Substitutions in a minibinder against a bacterial DUF427 protein

The target was a bacterial DUF427 domain-containing protein, possibly a single domain of a longer chain.

Target sequence: MKAVRYGKVIADSDQTIIMEGNHYFPPVAVNRDFLEQSDFTTICCWKGEAHYYNIVVHSERNENAPWYCREPLEKTTNIRNYVAFWRGVKVE

The starting design was a helical minibinder of 81 residues.

Starting sequence: DRARIERLFRKAMRQFDERLGPGGLAELNESREDIAFMFSQYISATKAMIEELGDEDPALLAELRAKLAEMKRRFEAWKAS

Computed backbone of the complex, before any changes:
Amino acid sequence: MKAVRYGKVIADSDQTIIMEGNHYFPPVAVNRDFLEQSDFTTICCWKGEAHYYNIVVHSERNENAPWYCREPLEKTTNIRNYVAFWRGVKVE
Amino acid sequence: DRARIERLFRKAMRQFDERLGPGGLAELNESREDIAFMFSQYISATKAMIEELGDEDPALLAELRAKLAEMKRRFEAWKAS
């Protein structure tokens, strides 16, 4: 699986976990050169608090599109710190 | 942990009402796909909280179930609009 935005591969892995239609990428598969930390947080889908990054490629910004859970609820600890995407990030 | 679930629920409820309530929806500049994703995330999170809580706090469980029903009603109404 690849997560692509602004023509750049943001994440690439064949070890993604699929839950409720979301692809969760291992932390090591994410290209951090395109990310900056965001202060925005929400409730992660049934997994606890979600923390966010912004995607930054040259002058393009995609705010709060990557997200991950630091302290997932119960039986979802297998996706701890795994990164999922929304807001126009193509997962293919 | 009952206390953690209550904290998460109160935050989720507040965010859902702010972002996906009538005022929030009118001001959102997101695609329909992304709005549907937002609804799905709050619904799934609330379901997970119900499962994790079990029957440890019947009053909180009742609140979670009521809010879940509201979220589902709002999502269906939004999909129909």

The site on the target comprised the strand residues Asn22, Thr41 to Cys44, Glu49 and Trp67, together with the loop residues Glu20, Phe40, Cys45 to Gly48, Glu71 to Leu73, Lys75, Trp86 and Arg87. It thus offered aromatic, aliphatic and charged surfaces.

All structures and changes in binding described here were computed from modelled interfaces, and none was measured. Each trial altered the best design so far, called the parent sequence, and was compared with it. At the outset, the binder could not be placed reliably on the target.

1. Arg4Phe had essentially no predicted effect. The aromatic ring, replacing a positive charge in helix 1, only grazed the target's Glu71 and Leu73, which apparently offered little anchorage. The parent sequence was kept.

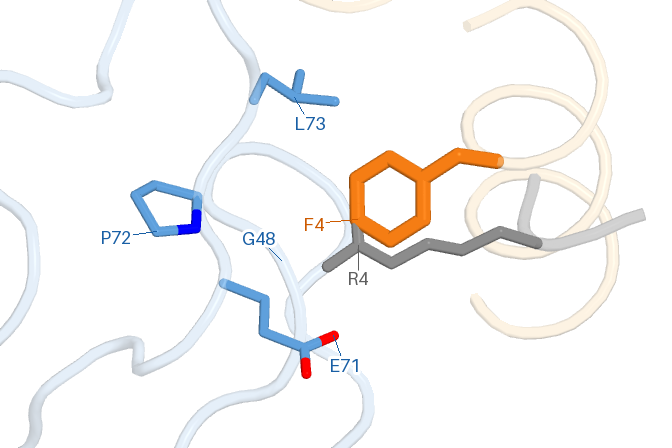
Arg4Phe beside the target's Glu71, Pro72 and Leu73, with the old side chain in gray, the new one in orange and target residues in blue. In every panel, a dashed line is a polar contact in that particular model; the description keeps to bonds found in a majority of the models.

2. Leu8Phe + Tyr42His was expected to leave affinity about the same. In helix 1, the new Phe8 rested against the target's Gly48, where the lack of a side chain can leave room for a ring. The binder's His42, in helix 3, found no lasting partner. Neither substitution was retained.

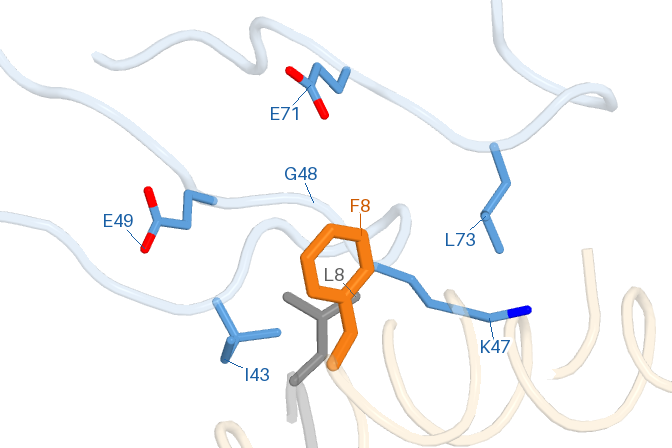
Leu8Phe with the target's Ile43, Gly48, Leu73 and neighbouring residues.

3. The predicted effect of Ala45Ser + Met49Gln was positive. Where there had been no dependable binding mode, the binder's Ser45 now lay against the target's Cys45, and its Gln49 lightly touched the target's Ile43. Both substitutions added hydrogen-bonding groups to helix 3, which may have suited the polar backbone around these target residues, although their separate contributions were unknown. This variant became the parent sequence.

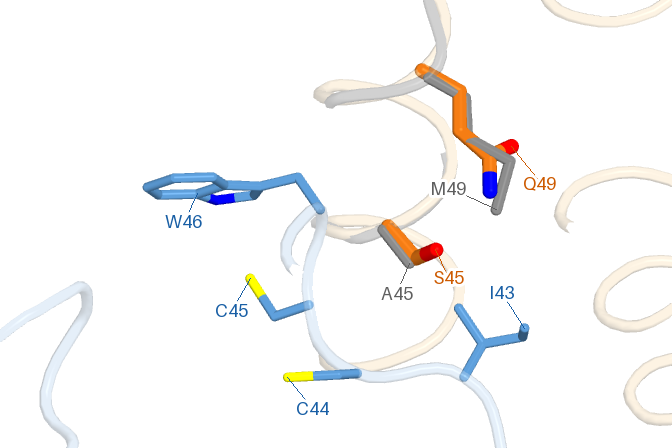
Ala45Ser + Met49Gln near the target's Ile43, Cys44, Cys45 and Trp46.

4. Tyr42Trp was expected to reduce affinity. The binder's Tyr42 had made no persistent contact with the target, yet with tryptophan there the position of the whole binder became uncertain. The contacts did not explain this result, and tyrosine stayed.

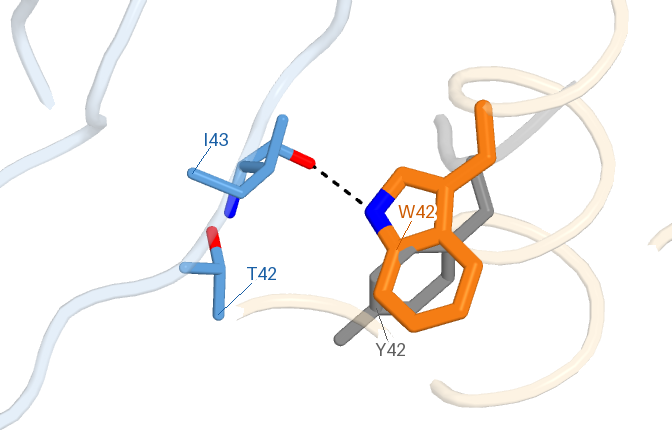
Tyr42Trp near the target's Thr42 and Ile43.

5. For Asp34Glu + Phe37His, the predicted effect was negative. In helix 3 of the parent sequence, Asp34 had packed against the target's Trp86 and Arg87, and Phe37 against its Trp67 and Trp86. The variant had no reliable placement. A longer acid and a more polar ring could each have disturbed this tryptophan-rich patch, and the pair was discarded.

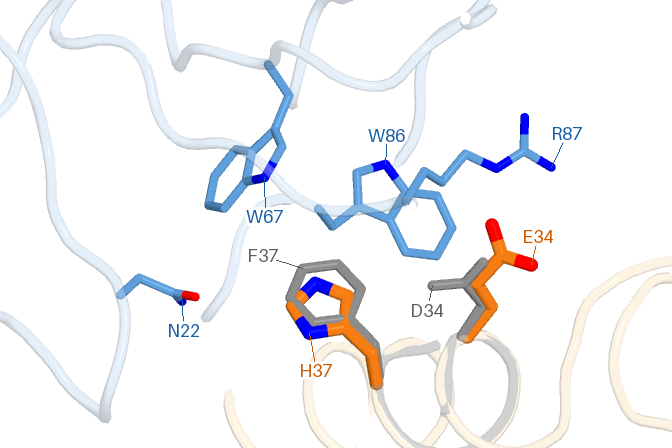
Asp34Glu + Phe37His laid onto the earlier design's pose, with the target's Asn22, Trp67, Trp86 and Arg87.

6. Lys11Arg + Glu52Asp was expected to enhance affinity greatly. In helix 1, Lys11 had formed a hydrogen bond to the target's Thr41, packed against Thr42 and made a salt bridge with Glu49. Arg11 kept the salt bridge but lay against the target's Ile43 instead. In helix 3, Glu52 had touched the target's Lys75 while sitting close to the like charge of its Glu74. The shorter Asp52 kept Lys75, avoided Glu74 and also met the target's Trp46.

Elsewhere, the binder's Ala12 reached the target's Cys45, Phe37 reached Asn22, and Gln41 bonded to the backbone of Glu20, while the binder's Ser44 left Cys45. Relief of repulsion and better packing plausibly both helped, but neither substitution was tested alone. Both entered the parent sequence.

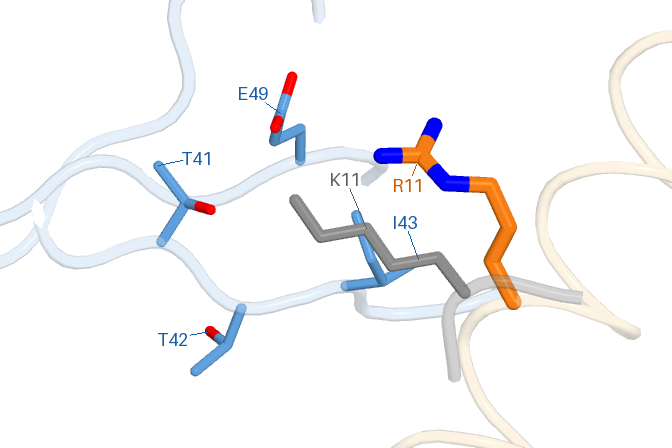
Lys11Arg with the target's Thr41, Thr42, Ile43 and Glu49.

7. Tyr42Phe had a strongly negative predicted effect. Removing the hydroxyl cost the binder only a faint local contact with the target's Ile43, but the wider interface shifted. The binder's Gln41 and Ser44 lost their hydrogen bonds to the target's Glu20, and its Arg4 moved from Leu73 to Glu71. New packing of the binder's Gln15 on Ile43 and Ser45 on Trp46 did not compensate. Tyrosine may have helped position helix 3 indirectly, and it was kept.

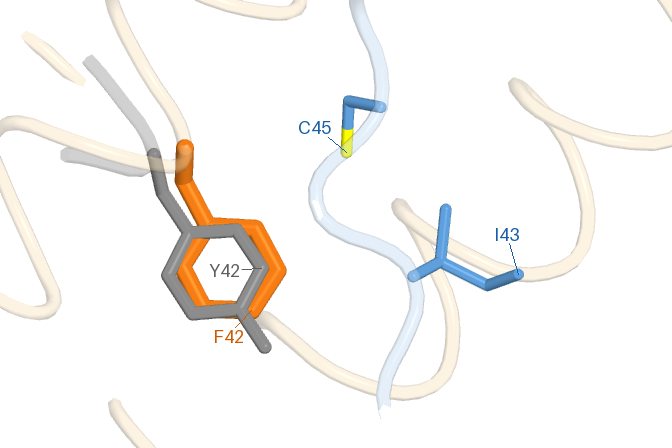
Tyr42Phe beside the target's Ile43 and Cys45.

8. A reduction in affinity was expected from Glu30Trp + Gln49Ile. The binder's loop residue Glu30 gave up a salt bridge with the target's Arg87 for tryptophan packing against Phe40. Its Gln49 gave up a hydrogen bond to the backbone of the target's Cys45 for isoleucine packing against Cys45 and Trp46. Despite some new contacts in helix 1, the gains made by binder residues 12, 37 and 41 in trial 6 disappeared, and the binder's Asp1 approached the target's acidic Glu74. The added hydrophobic contact seemingly could not replace the polar pairings, so the parent sequence stood.

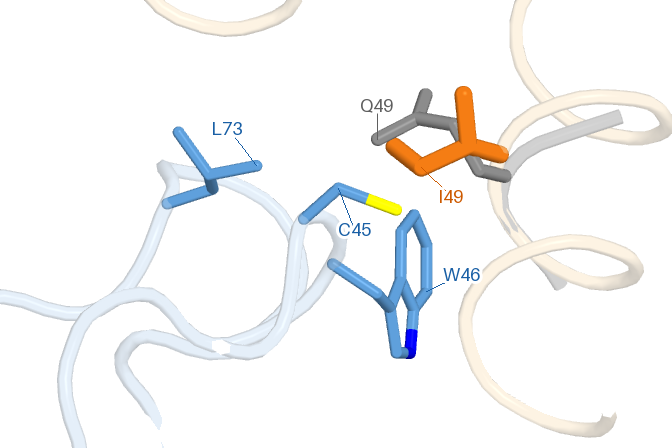
Gln49Ile with the target's Cys45, Trp46 and Leu73.

9. The predicted effect of Asp1Ser was positive. Neither side chain at the binder's amino terminus made a lasting contact with the target, so the contacts gave no explanation. Removing an acid that could stray near the target's Glu74, as in trial 8, was one possibility. Ser1 joined the parent sequence.

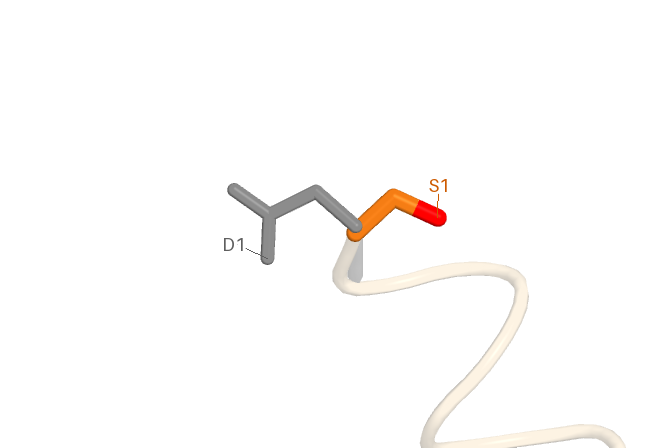
Asp1Ser, with no target residue close enough to be drawn.

10. Phe37Ala was expected to reduce affinity sharply. The binder's phenyl ring had packed against the target's Asn22, Trp67 and Trp86, and with only a methyl group left, no convincing binding mode remained. This single substitution suggested that the ring was an anchor for helix 3. It was not adopted.

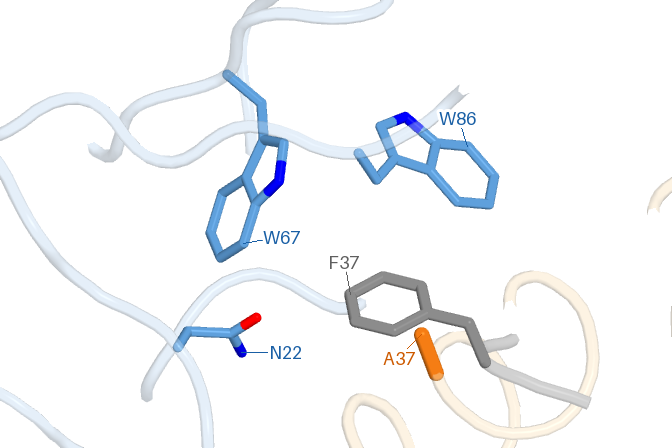
Phe37Ala with the target's Asn22, Trp67 and Trp86.

11. With Phe37His + Ala48Ile, the predicted effect was strongly negative. The binder's His37 held on to the target's Trp86 but lost Asn22 and Trp67. Farther along helix 3, Ala48 had touched only the target's Trp46, whereas Ile48 also pressed against Glu20. Hydrogen bonds from the binder's Ser45 to Lys47 and from its Asp52 to Trp46 were lost. Poorer ring packing and crowding were both possible causes, and the pair was set aside.

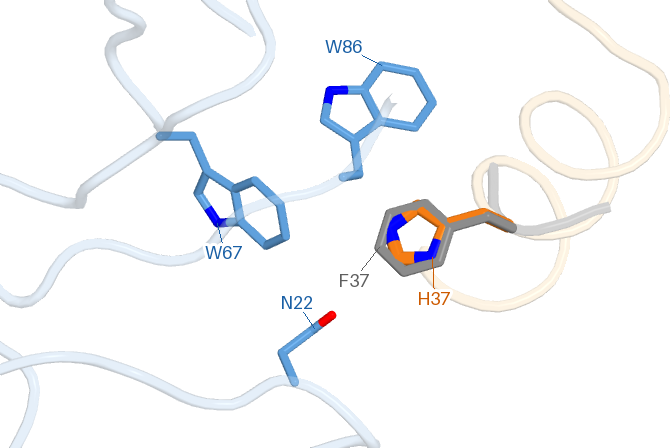
Phe37His near the target's Asn22, Trp67 and Trp86.

12. Ser40Asp + Asp55Lys was expected to cause a large loss of affinity. Neither the binder's Ser40, in helix 3, nor its Asp55, in the following loop, had been in regular contact with the target, yet the variant could not be placed with confidence. Both substitutions altered charge, but no direct contact accounted for the result. The parent sequence was unchanged.

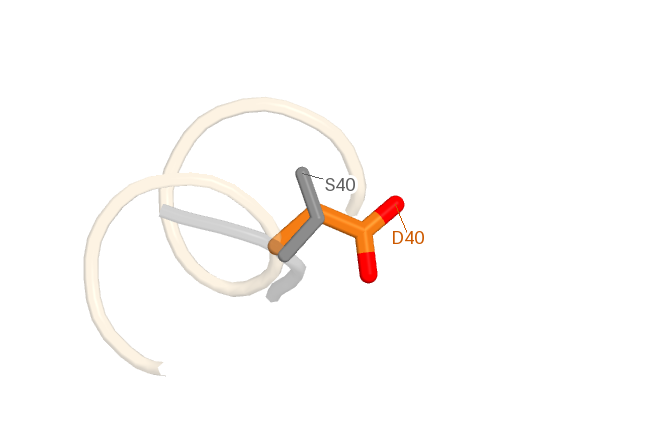
Ser40Asp, shown without target residues because none lies close enough.

13. Phe37His + Tyr42Phe had a strongly negative predicted effect. The parent sequence had set Phe37 against the target's Asn22, Trp67 and Trp86, with Tyr42 just brushing Ile43, whereas the variant had no well-defined position. Tyr42Phe alone had been damaging in trial 7, so the loss could not be assigned to histidine. Neither was carried forward.

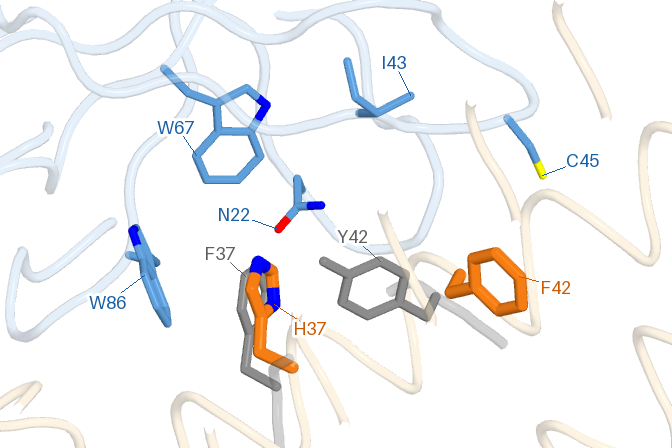
Phe37His + Tyr42Phe superimposed on the earlier design's pose, with the target's Asn22, Ile43, Cys45, Trp67 and Trp86.

14. On its own, Ala48Ile was expected to reduce affinity. As in trial 11, the larger side chain touched the target's Glu20 as well as Trp46, and the binder's Ser45 lost its hydrogen bond to the target's Lys47. The salt bridge from the binder's Arg11 to Glu49 also broke, and its Gln49 packed against Cys45 instead of Trp46. A branched hydrophobic group probably crowded this partly charged spot and displaced its neighbours. Alanine was retained.

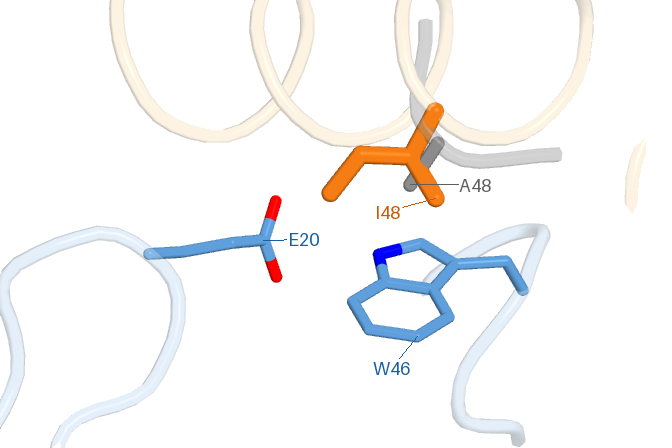
Ala48Ile with the target's Glu20 and Trp46.

15. The predicted effect of Phe9Leu + Arg19Lys was strongly negative. In helix 1, Phe9 had skimmed the target's Cys45, and Arg19 its Phe40 and Thr42, while neither replacement kept a regular contact. In helix 3, Phe37 lost the target's Trp67, and Ser44 and Ser45 lost contacts with its Glu20. These distant changes suggested a shift in how the helices sat, although the responsible substitution could not be identified. Both were dropped.

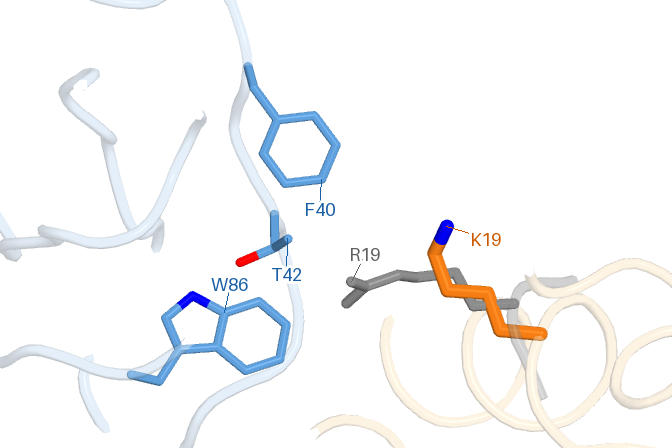
Arg19Lys near the target's Phe40, Thr42 and Trp86.

16. Phe37His alone was expected to reduce affinity greatly. Of the phenyl ring's three target partners, histidine again kept only Trp86. Hydrogen bonds from the binder's Ser44 to Glu20 and from its Asp52 to Trp46 also disappeared. This substitution was therefore sufficient for a large predicted loss. Taken with Phe37Ala, it implied that the patch favored a large nonpolar ring, and Phe37 stayed.

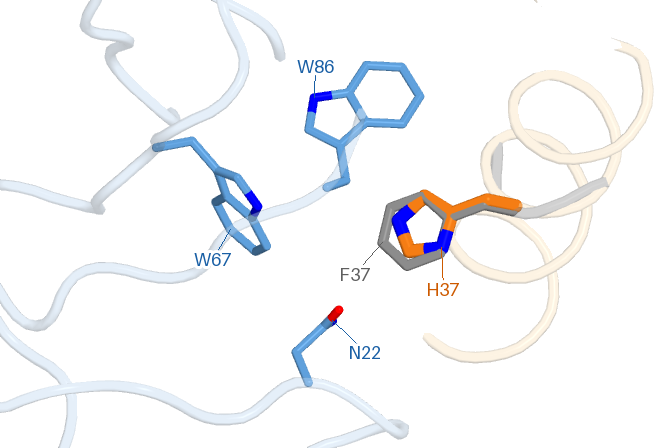
Phe37His facing the target's Asn22, Trp67 and Trp86.

17. Glu30Gly + Thr46Asp had a large negative predicted effect. Glycine removed the side chain that had paired the binder's loop with the target's Arg87. Aspartate put a charge into helix 3 where Thr46 had lightly touched the target's Cys45. The variant could no longer be reliably positioned, perhaps through the lost salt bridge, the cost of burying an acid, or both. The parent sequence was kept.

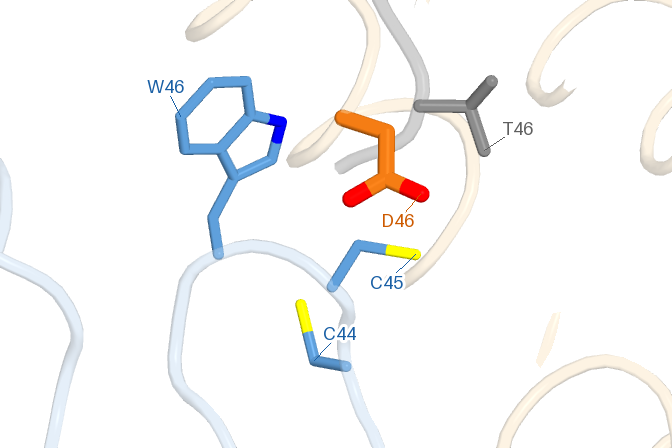
Thr46Asp beside the target's Cys44, Cys45 and Trp46.

18. A steep fall in affinity was expected from Arg19Lys + Asn29Met. The binder's Lys19 kept a glancing contact with the target's Phe40 but not with Thr42, and loop position 29 had no lasting target partner before or after. The hydrogen bond from the binder's Asp52 to Trp46 was lost. These small changes did not explain so large an effect. Arg19Lys was shared with trial 15 and was therefore suspect, but it was never isolated. The variant was discarded.

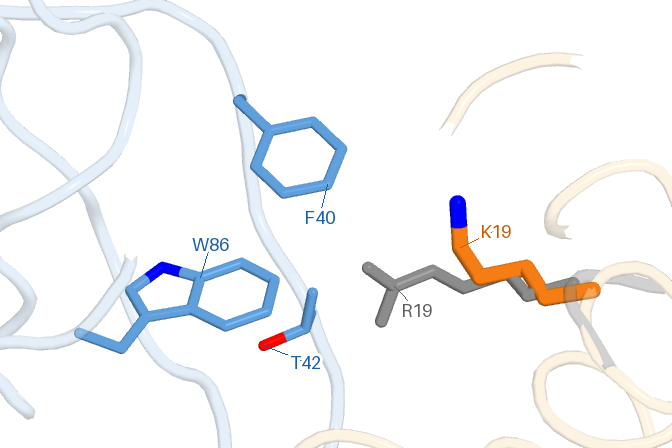
Arg19Lys with the target's Phe40, Thr42 and Trp86.

19. For Asp34Glu alone, the predicted effect was negative. Glutamate kept both the charge and the packing against the target's Trp86 and Arg87. However, the binder's Leu8 lost contact with the target's Ile43, and its Asp52 lost the hydrogen bond to Trp46. The extra methylene may have nudged the binder enough to loosen distant contacts, and aspartate was retained.

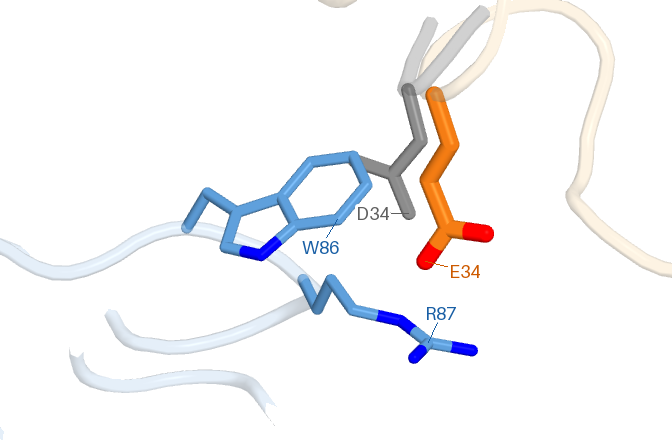
Asp34Glu against the target's Trp86 and Arg87.

The best design overall was the one from trial 9, carrying Asp1Ser + Lys11Arg + Ala45Ser + Met49Gln + Glu52Asp. Its interface was modelled with confidence, and it was expected to bind far better than the starting design.

Final sequence: SRARIERLFRRAMRQFDERLGPGGLAELNESREDIAFMFSQYISSTKAQIEDLGDEDPALLAELRAKLAEMKRRFEAWKAS

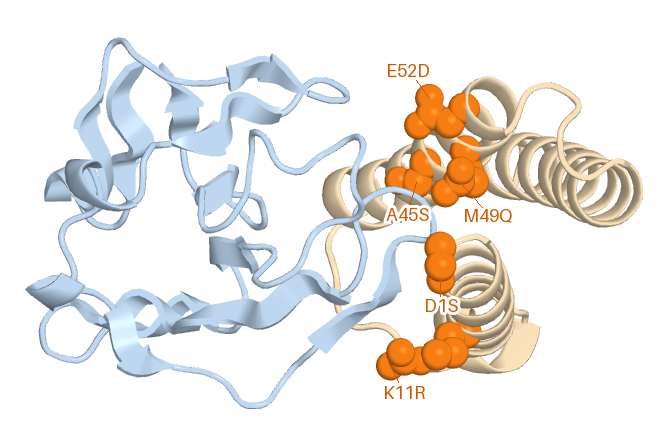
The final complex, with the target in pale blue, the binder in pale orange and the side chains that differ from the start as orange spheres.

The predictions favored an interface carried by helix 3 and supported by helix 1. Its clearest requirement was a large nonpolar ring, the binder's Phe37, against the target's Asn22, Trp67 and Trp86. Nearby, the binder's Met38 and short, acidic Asp34 also covered Trp86, and its Glu30 paired with Arg87. Polar side chains suited the next stretch, where the binder's Gln41, Ser44 and Ser45 formed hydrogen bonds with the target's Glu20, Gln41 also with Asn22, and Ser45 also with Lys47. Around the target's Trp46, the favored arrangement was a small Ala48, a Gln49 bonded to the backbone of Cys45, and a short Asp52 that stayed clear of Glu74.

In helix 1, the preferred design covered the target's Ile43 with Leu8, Arg11 and Ala12, and paired the positive charge of Arg11 with Glu49. The binder's Arg4 and Gln15 added hydrogen bonds to the target's backbone at Glu71 and Ile43. Ser1 and Tyr42 were also preferred in the binder, despite making little or no direct contact.

The predictions disfavored a smaller or more polar side chain at binder position 37, a longer acid at 34, branched bulk at 48, and phenylalanine or tryptophan at 42. On the weaker evidence of paired substitutions, they also argued against replacing the binder's Arg19, Glu30 or Gln49, or adding an acid at 40 or 46. Extra hydrophobic contact was not rewarded when it came at the expense of hydrogen bonds and salt bridges.